# A nanobody against an MxaD family protein

A serine stands out on one helix of this MxaD family protein from a Cellvibrionales bacterium, a small polar residue among methionines, an isoleucine and a tyrosine. Nearby loops and strands add more hydrophobic surface.

Target: MVELTVIRNISASIDTVWAVLDDYGNLSWIPGADNVEVIGEGVGMTRRLHMPGLDSPIDETLTAKDIAAKTFSYTIPKNAVIPFDDYNATVSVTGDGGSATVNWYCSFDQGDVPEADAKSMIEGSYTMMLDALADKLEA

Starting nanobody: QVQLQESGGGLVQAGGSLRLSCAASGSISDYNIMTWYRQAPGKQREWVATMLSNGKLVYASSVEGRFTLSRDNAKNTVYLQMNSLKPEDTAVYYCNLLEFFVSYWGQGTQVTVSS

In silico complex, binder last:
């Protein structure tokens, strides 16, 4: 069991940041997140990332959302692409009207991947996505 | 920010060989997925070969036995050795790096196989 958190301050209101993240099926703010299929709505909905040439998509299923607390949680079911099992993540937005802090937590079973390498992979990806979110919103 | 640069394309006669390189720069983990795609004029982009994060190699049936993936971790570079080339292998070849679910693309390298 590996746990990690990435925290990013964004110079935009919490409502502005939350509006992007709350739109769960819309990953247009992530560079390279092309070909996303949205299945269902509300808790239980899935954003399915299709990878050309691979016969296993990456599904990210929403498991909880609290709009008042500005938090949501999701899972990534087993797939042939990501070498981790039991992945669960929670994203939350805090702050005030002029500045927001995004907290991106996850836990997972790293399988055969050494813990340090698994953390580096996910921390790098989270950091990059949050930098892209900040670039979009701090303009 | 990851940047990808393909190289090694060119003109080659049928039956010949080329070795493509995809060099990655920037901050990347060792646990990524590197994929080659190709696109011939007027056709959709076609999957060629993938190196999975655990090192497993998967090939499209049209290239299996002729193309071989390899990696030089010291140079952050993935290679596609293409042997027994055919005119239908003519295309722009693109590399793609997937790190978790963030995808990066190179700009492509042209491979032309003459009969």
């Amino acid at each position: 069991m590996v746990e990690l958190t990435v925290i990013r301050n964004i110079s935009a209101s919490i409502d502005t940041v939350w509006a992007v993240l709350d739109d769960y099926g819309n990953l247009s703010w992530i560079p390279g997140a092309d070909n996303v299929e949205v299945i269902g709505e509300g808790v239980g909905m899935t954003r399915r990332l299709h990878m050309p040439g691979l016969d296993s998509p990456i599904d990210e299923t929403l498991t909880a959302k609290d709009i008042a607390a500005k938090t949501f949680s999701y899972t990534i079911p087993k797939n042939a692409v990501i070498p981790f099992d039991d992945y669960n993540a929670t994203v939350s937005v805090t702050g005030d009207g002029g500045s927001a802090t995004v907290n991106w937590y996850c836990s997972f079973d790293q399988g055969d991947v050494p813990e340090a390498d698994a953390k580096s992979m996910i921390e790098g990806s989270y950091t990059m996505m949050l930098d892209a979110l900040a670039d979009k919103l701090e303009a | 920010q990851v940047q990808l640069q393909e190289s090694g394309g060119g003109l080659v006669q049928a039956g010949g060989s080329l070795r493509l390189s995809c060099a990655a720069s920037g901050s990347i983990s060792d646990y990524n997925i590197m994929t080659w795609y190709r696109q011939a004029p007027g056709k959709q982009r076609e999957w060629v070969a993938t190196m999975l994060s655990n090192g497993k190699l998967v090939y499209a049936s049209s290239v299996e036995g002729r193309f071989t993936l390899s990696r030089d971790n010291a140079k952050n570079t993935v290679y596609l050795q293409m042997n027994s080339l055919k005119p239908e292998d003519t295309a722009v070849y693109y590399c793609n790096l997937l790190e978790f679910f963030v995808s990066y693309w190179g700009q492509g390298t042209q491979v032309t196989v003459s009969s």

All structures and outcomes here are computed, not measured. Numbering runs sequentially along each chain, without an antibody scheme. Each round makes one nanobody change to the parent, the best design so far. The first parent cannot be placed reliably on the target.

## Round 1: V102T

V102T is predicted to leave binding about the same. In the variant, this CDR3 threonine hydrogen-bonds to the target's helix serine, S125, with both backbones and side chains taking part. The parent offers no dependable contacts for comparison, and these bonds bring no clear advantage. The change is set aside.

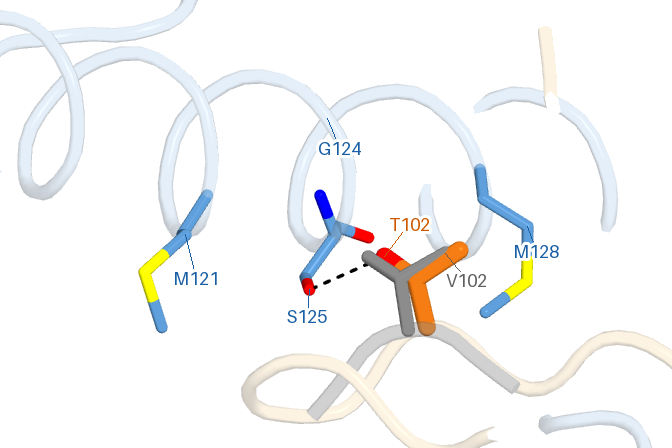
V102T by target M121, G124, S125 and M128, with the old binder laid onto the new pose, the old side chain gray, the new orange and target residues blue. Each close-up shows one of several predicted models, with close polar atoms joined by dashes; some don't hold up in repeat predictions, and the text doesn't count them.

## Round 2: I33V

Shortening CDR1 residue 33 with I33V is predicted to improve binding. The complex now has a credible arrangement, in which the valine just grazes target M51 and V81. A smaller side chain may let the surfaces settle together, though such light contact explains little. I33V becomes the parent.

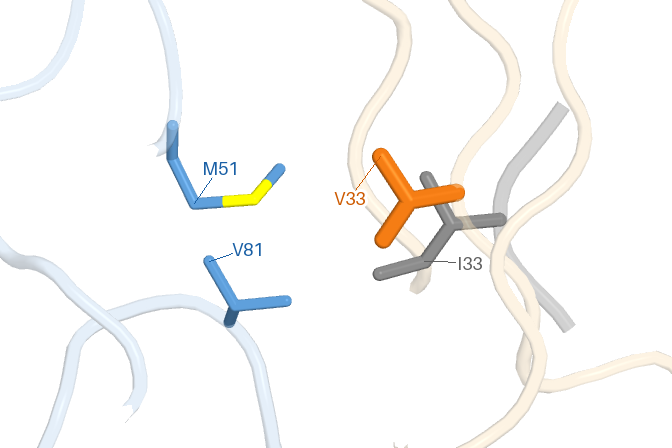
I33V with target M51 and V81.

## Round 3: S29Y

S29Y is predicted to weaken binding sharply. The CDR1 serine rests against target M121, whereas the tyrosine variant has no reliable placement. There may be too little room for a ring beside the helix. Serine stays.

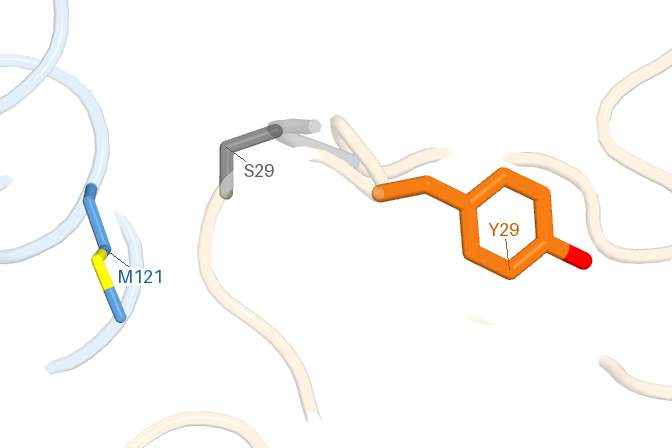
S29Y near target M121, with the variant laid onto the earlier design's pose.

## Round 4: S103D

In CDR3, S103D is predicted to impair binding severely. The serine only brushes target P31 and G32, yet aspartate leaves the binding mode uncertain. A charge may be poorly accommodated here, or the loop may change shape; the sparse contacts do not settle it. The parent is unchanged.

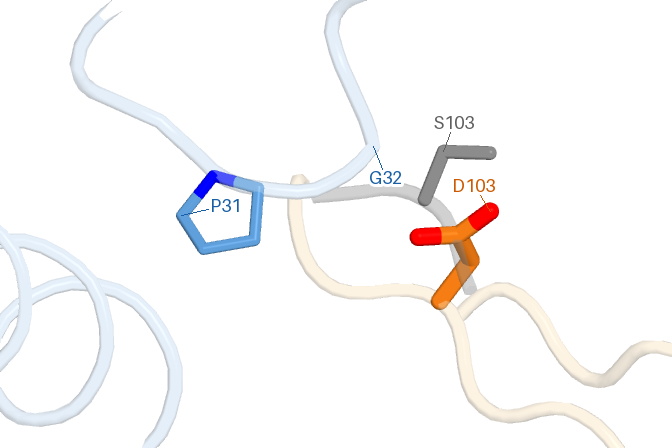
S103D with target P31 and G32.

## Round 5: Y31L

Y31L is predicted to weaken binding greatly. The CDR1 tyrosine lies across target V113, P114, D117 and M121, and with leucine no trustworthy pose emerges. Leucine is hydrophobic but lacks the flat ring and hydroxyl, either of which could suit this partly polar patch. Tyrosine is retained.

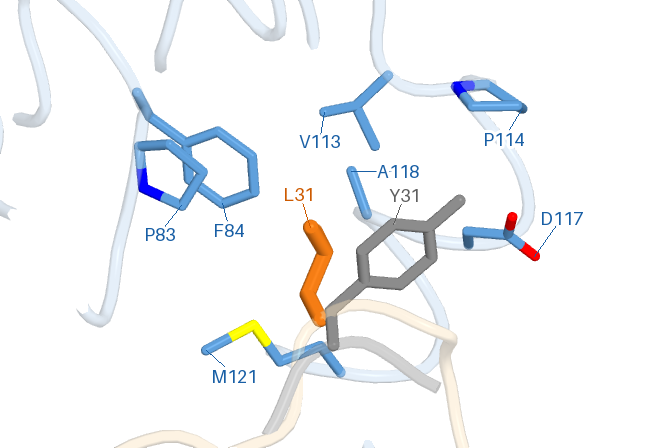
Y31L among target P83, V113, P114, D117 and M121.

## Round 6: F100Y

Adding a hydroxyl with F100Y is predicted to impair binding heavily. The CDR3 phenylalanine nestles among target I76, I82, F84, Y87, M121, I122 and S125, while the variant cannot be positioned with confidence. This largely hydrophobic pocket probably has little tolerance for a buried polar group. The change is dropped.

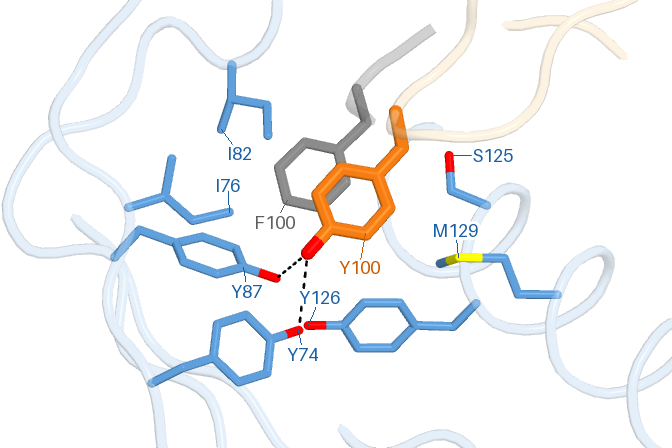
F100Y among target I76, I82, Y87, S125 and Y126.

## Round 7: Y31F

Y31F is predicted to weaken binding by a wide margin. The ring that meets target V113, P114, D117 and M121 in the parent is preserved, but the pose becomes unreliable. Both phenylalanine and leucine lack the hydroxyl, suggesting that it matters, although no hydrogen bond to the target accounts for this. Y31 stays.

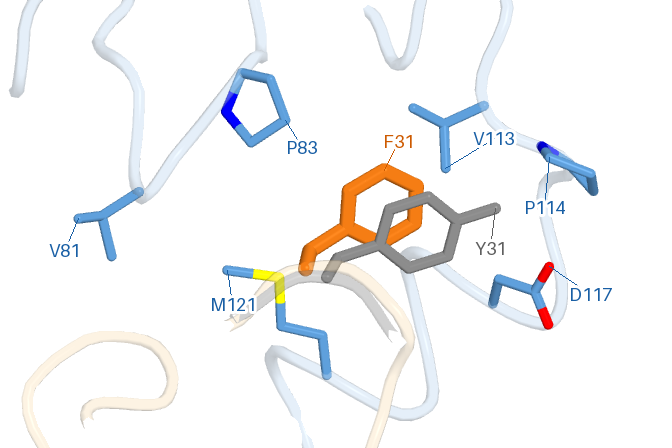
Y31F among target P83, V113, P114, D117 and M121.

## Round 8: V58G

Removing a CDR2 side chain with V58G is predicted to strengthen binding. Valine sits against target G53, while glycine only skims L54. Elsewhere, nanobody Y31 gains target P83, and V33 presses more firmly on M51 and V81. Nanobody Y31, Y37 and F100 lose target D117, P52 and F84, respectively.

Less bulk or a more flexible backbone may let the nanobody seat itself better. The parent is now I33V/V58G.

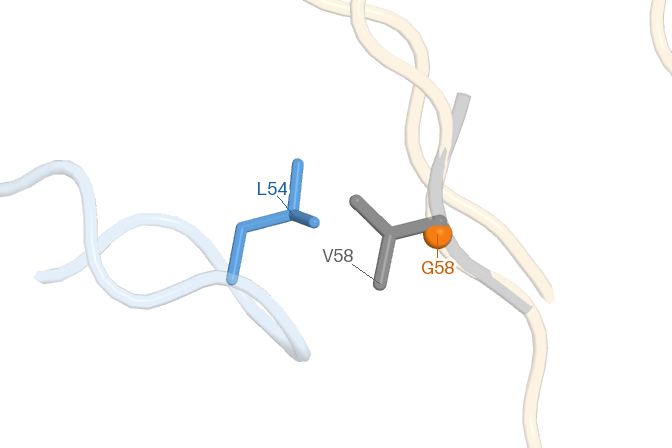
V58G near target L54, with the old binder laid onto the new pose.

## Round 9: K56Y

K56Y is predicted to impair binding drastically. The CDR2 lysine lies along target L54 and hydrogen-bonds to S56; with tyrosine, the complex has no dependable arrangement. A rigid ring probably cannot reproduce this pairing of a flexible hydrocarbon stem with a polar tip. Lysine is kept.

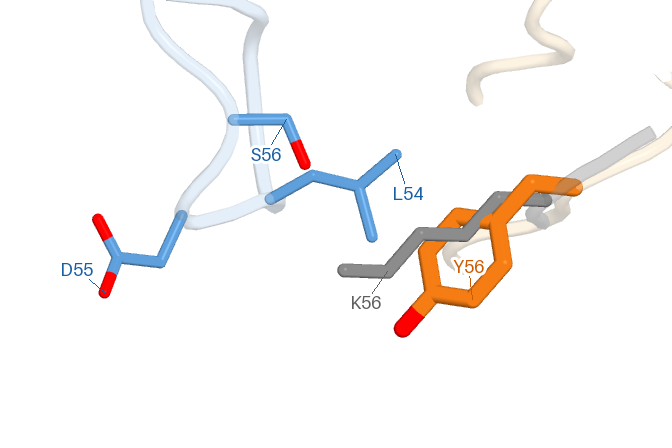
K56Y by target L54, D55 and S56, with the variant laid onto the earlier design's pose.

## Round 10: L98W

A larger CDR3 residue, L98W, is predicted to weaken binding substantially. Leucine contacts target L49 and M51, while tryptophan keeps M51 and trades L49 for G32. Nanobody F101 gains target I76 and M129, but nanobody T35, T50 and L52 lose their packing against target P52, L54 and M51, respectively. The bulky ring may pry that target loop away. The parent stands.

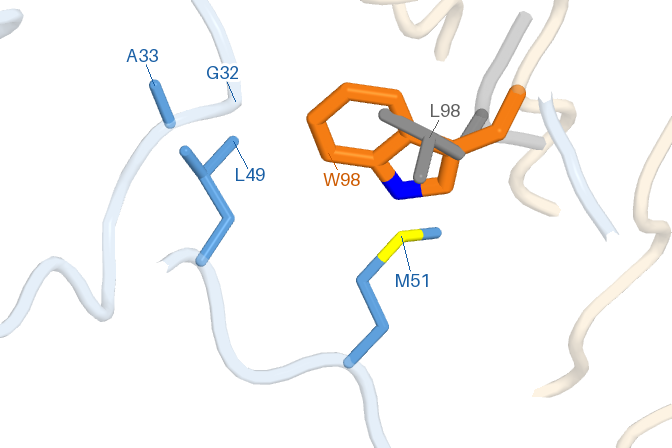
L98W with target G32, A33, L49 and M51.

## Round 11: S53V

S53V is predicted to impair binding. The CDR2 serine hydrogen-bonds to the backbone of target V81, and valine can offer that residue only nonpolar contact. Nanobody K56 also loses both target L54 and S56, and nanobody L52 loses M51. New contacts from nanobody S29, Y37 and F101 apparently do not compensate, so serine remains.

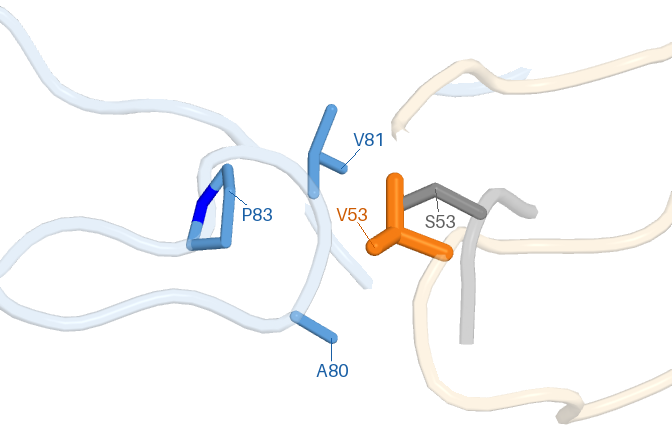
S53V beside target A80, V81 and P83.

## Round 12: T50Y

With T50Y, the change is predicted to weaken binding. The CDR2 threonine hydrogen-bonds to the backbone of target P52 and touches L54. The tyrosine variant binds in a different pose, its ring against target V113, D117 and M121, with a hydrogen bond to D117. Tyrosine may be too large for the original seat, and the change is discarded.

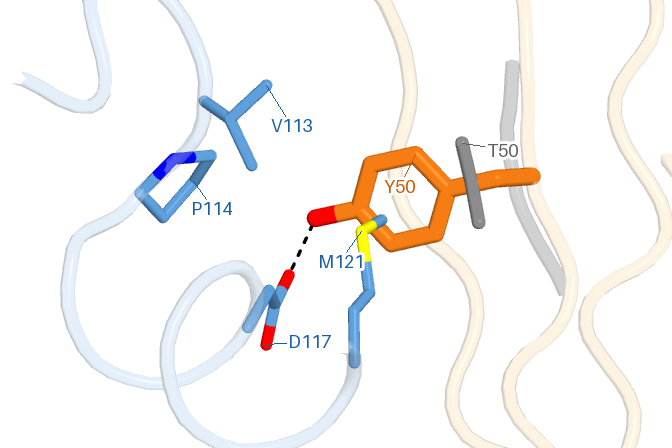
T50Y by target V113, P114, D117 and M121, with the old binder laid onto the new pose.

## Round 13: V102T

On the I33V/V58G parent, V102T is predicted to improve binding. Valine leans on target S125, M128 and M129. Threonine keeps M128 and hydrogen-bonds to S125 through both side chain and backbone. Nanobody F101 adds its own backbone bond to S125 and reaches target I76, while F100 exchanges I76 for F84. Nanobody L52 and L98 lose target M51 and L49, respectively.

Threonine preserves valine's branched shape while giving the serine a polar partner. The contrast with round 1 suggests that the benefit depends on one or both earlier changes. V102T is carried forward.

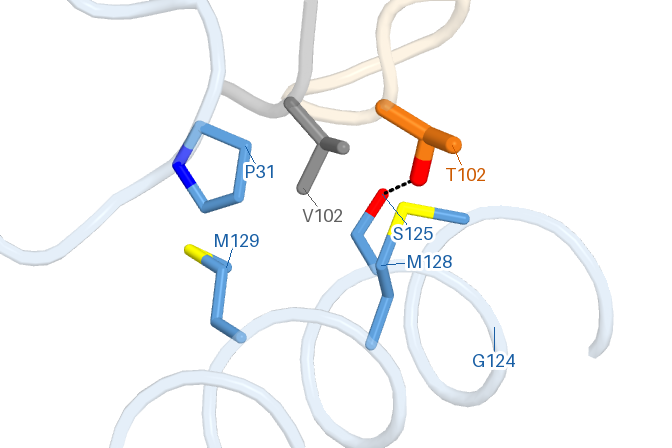
V102T with target G124, S125, M128 and M129.

## Round 14: F100E

F100E is predicted to weaken binding profoundly. Phenylalanine contacts target I82, F84, Y87, I122 and S125, and glutamate leaves no convincing pose. As with tyrosine, a polar group in this hydrophobic pocket is the likely problem, here compounded by charge and loss of the ring. F100 stays.

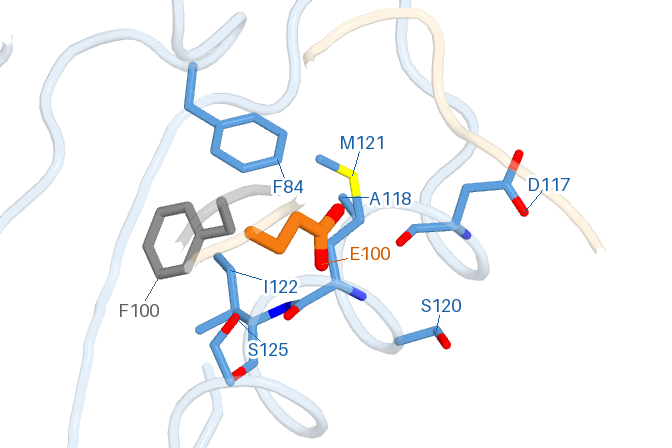
F100E near target F84, M121, I122 and S125, with the variant laid onto the earlier design's pose.

## Round 15: Y104H

At the end of CDR3, Y104H is predicted to impair binding strongly. Tyrosine has no consistent target contact, whereas histidine touches target M128, so the contacts do not explain the loss. Tyrosine may support the loop's shape, and it is retained.

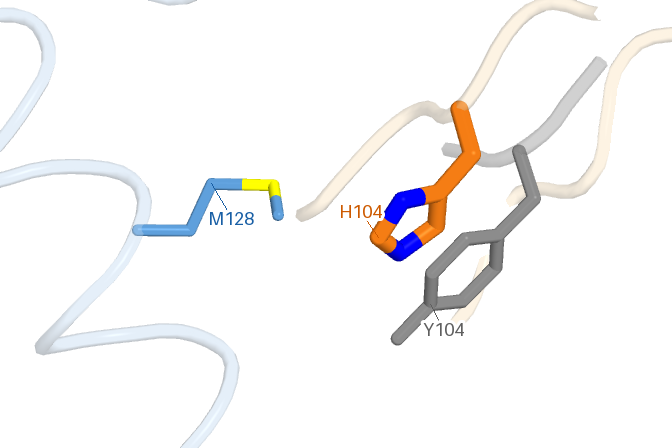
Y104H beside target M128.

## Round 16: K56R

Although it keeps the charge, K56R is predicted to weaken binding greatly. Arginine still hydrogen-bonds to target S56 but loses lysine's contact with L54. Together with K56Y, this suggests that lysine's slender shape matters beyond its polarity. The parent is kept.

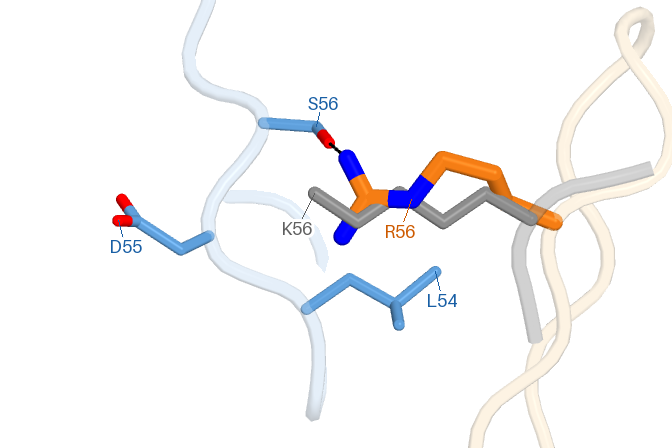
K56R with target L54, D55 and S56.

## What this target wants

The best design is I33V/V58G/V102T. It has a confidently modelled interface and is predicted to bind far better than the start.

Final nanobody: QVQLQESGGGLVQAGGSLRLSCAASGSISDYNVMTWYRQAPGKQREWVATMLSNGKLGYASSVEGRFTLSRDNAKNTVYLQMNSLKPEDTAVYYCNLLEFFTSYWGQGTQVTVSS

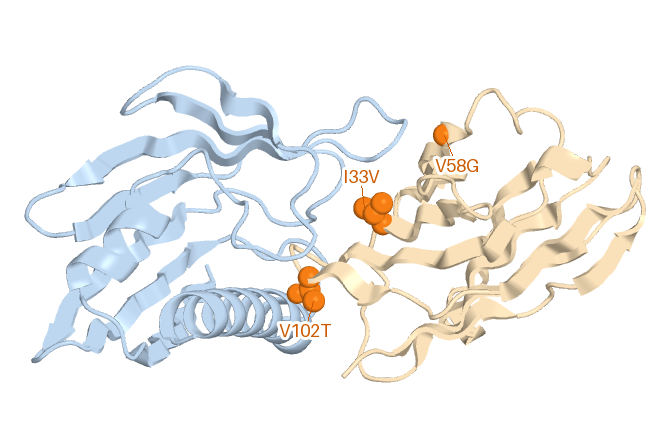
The whole final complex, target pale blue and nanobody pale orange, with side chains that differ from the start as orange spheres.

The predictions favor a hydrophobic CDR3 core with hydrogen bonds beside it. Nanobody F100 fills the pocket around target I82, F84, Y87 and I122. F101, never varied, spans target L49, I58, E60, I76, I82 and M129. Its backbone joins nanobody T102 in bonding to target S125.

Along the target's M51 to S56 loop, the predictions favor modest nanobody side chains: valine at 33, threonine at 50, glycine at 58 and leucine at 98, with lysine at 56 reaching L54 and S56. They also favor nanobody tyrosine at 31, against target P83, V113 and M121, along with tyrosine at 104 and serines at 29, 53 and 103.

In the nanobody, they argue against large rings at 29, 50, 56 and 98, polar groups at 100 and aspartate at 103. Even conservative swaps need caution, since Y31F, F100Y and K56R each carry a large predicted cost.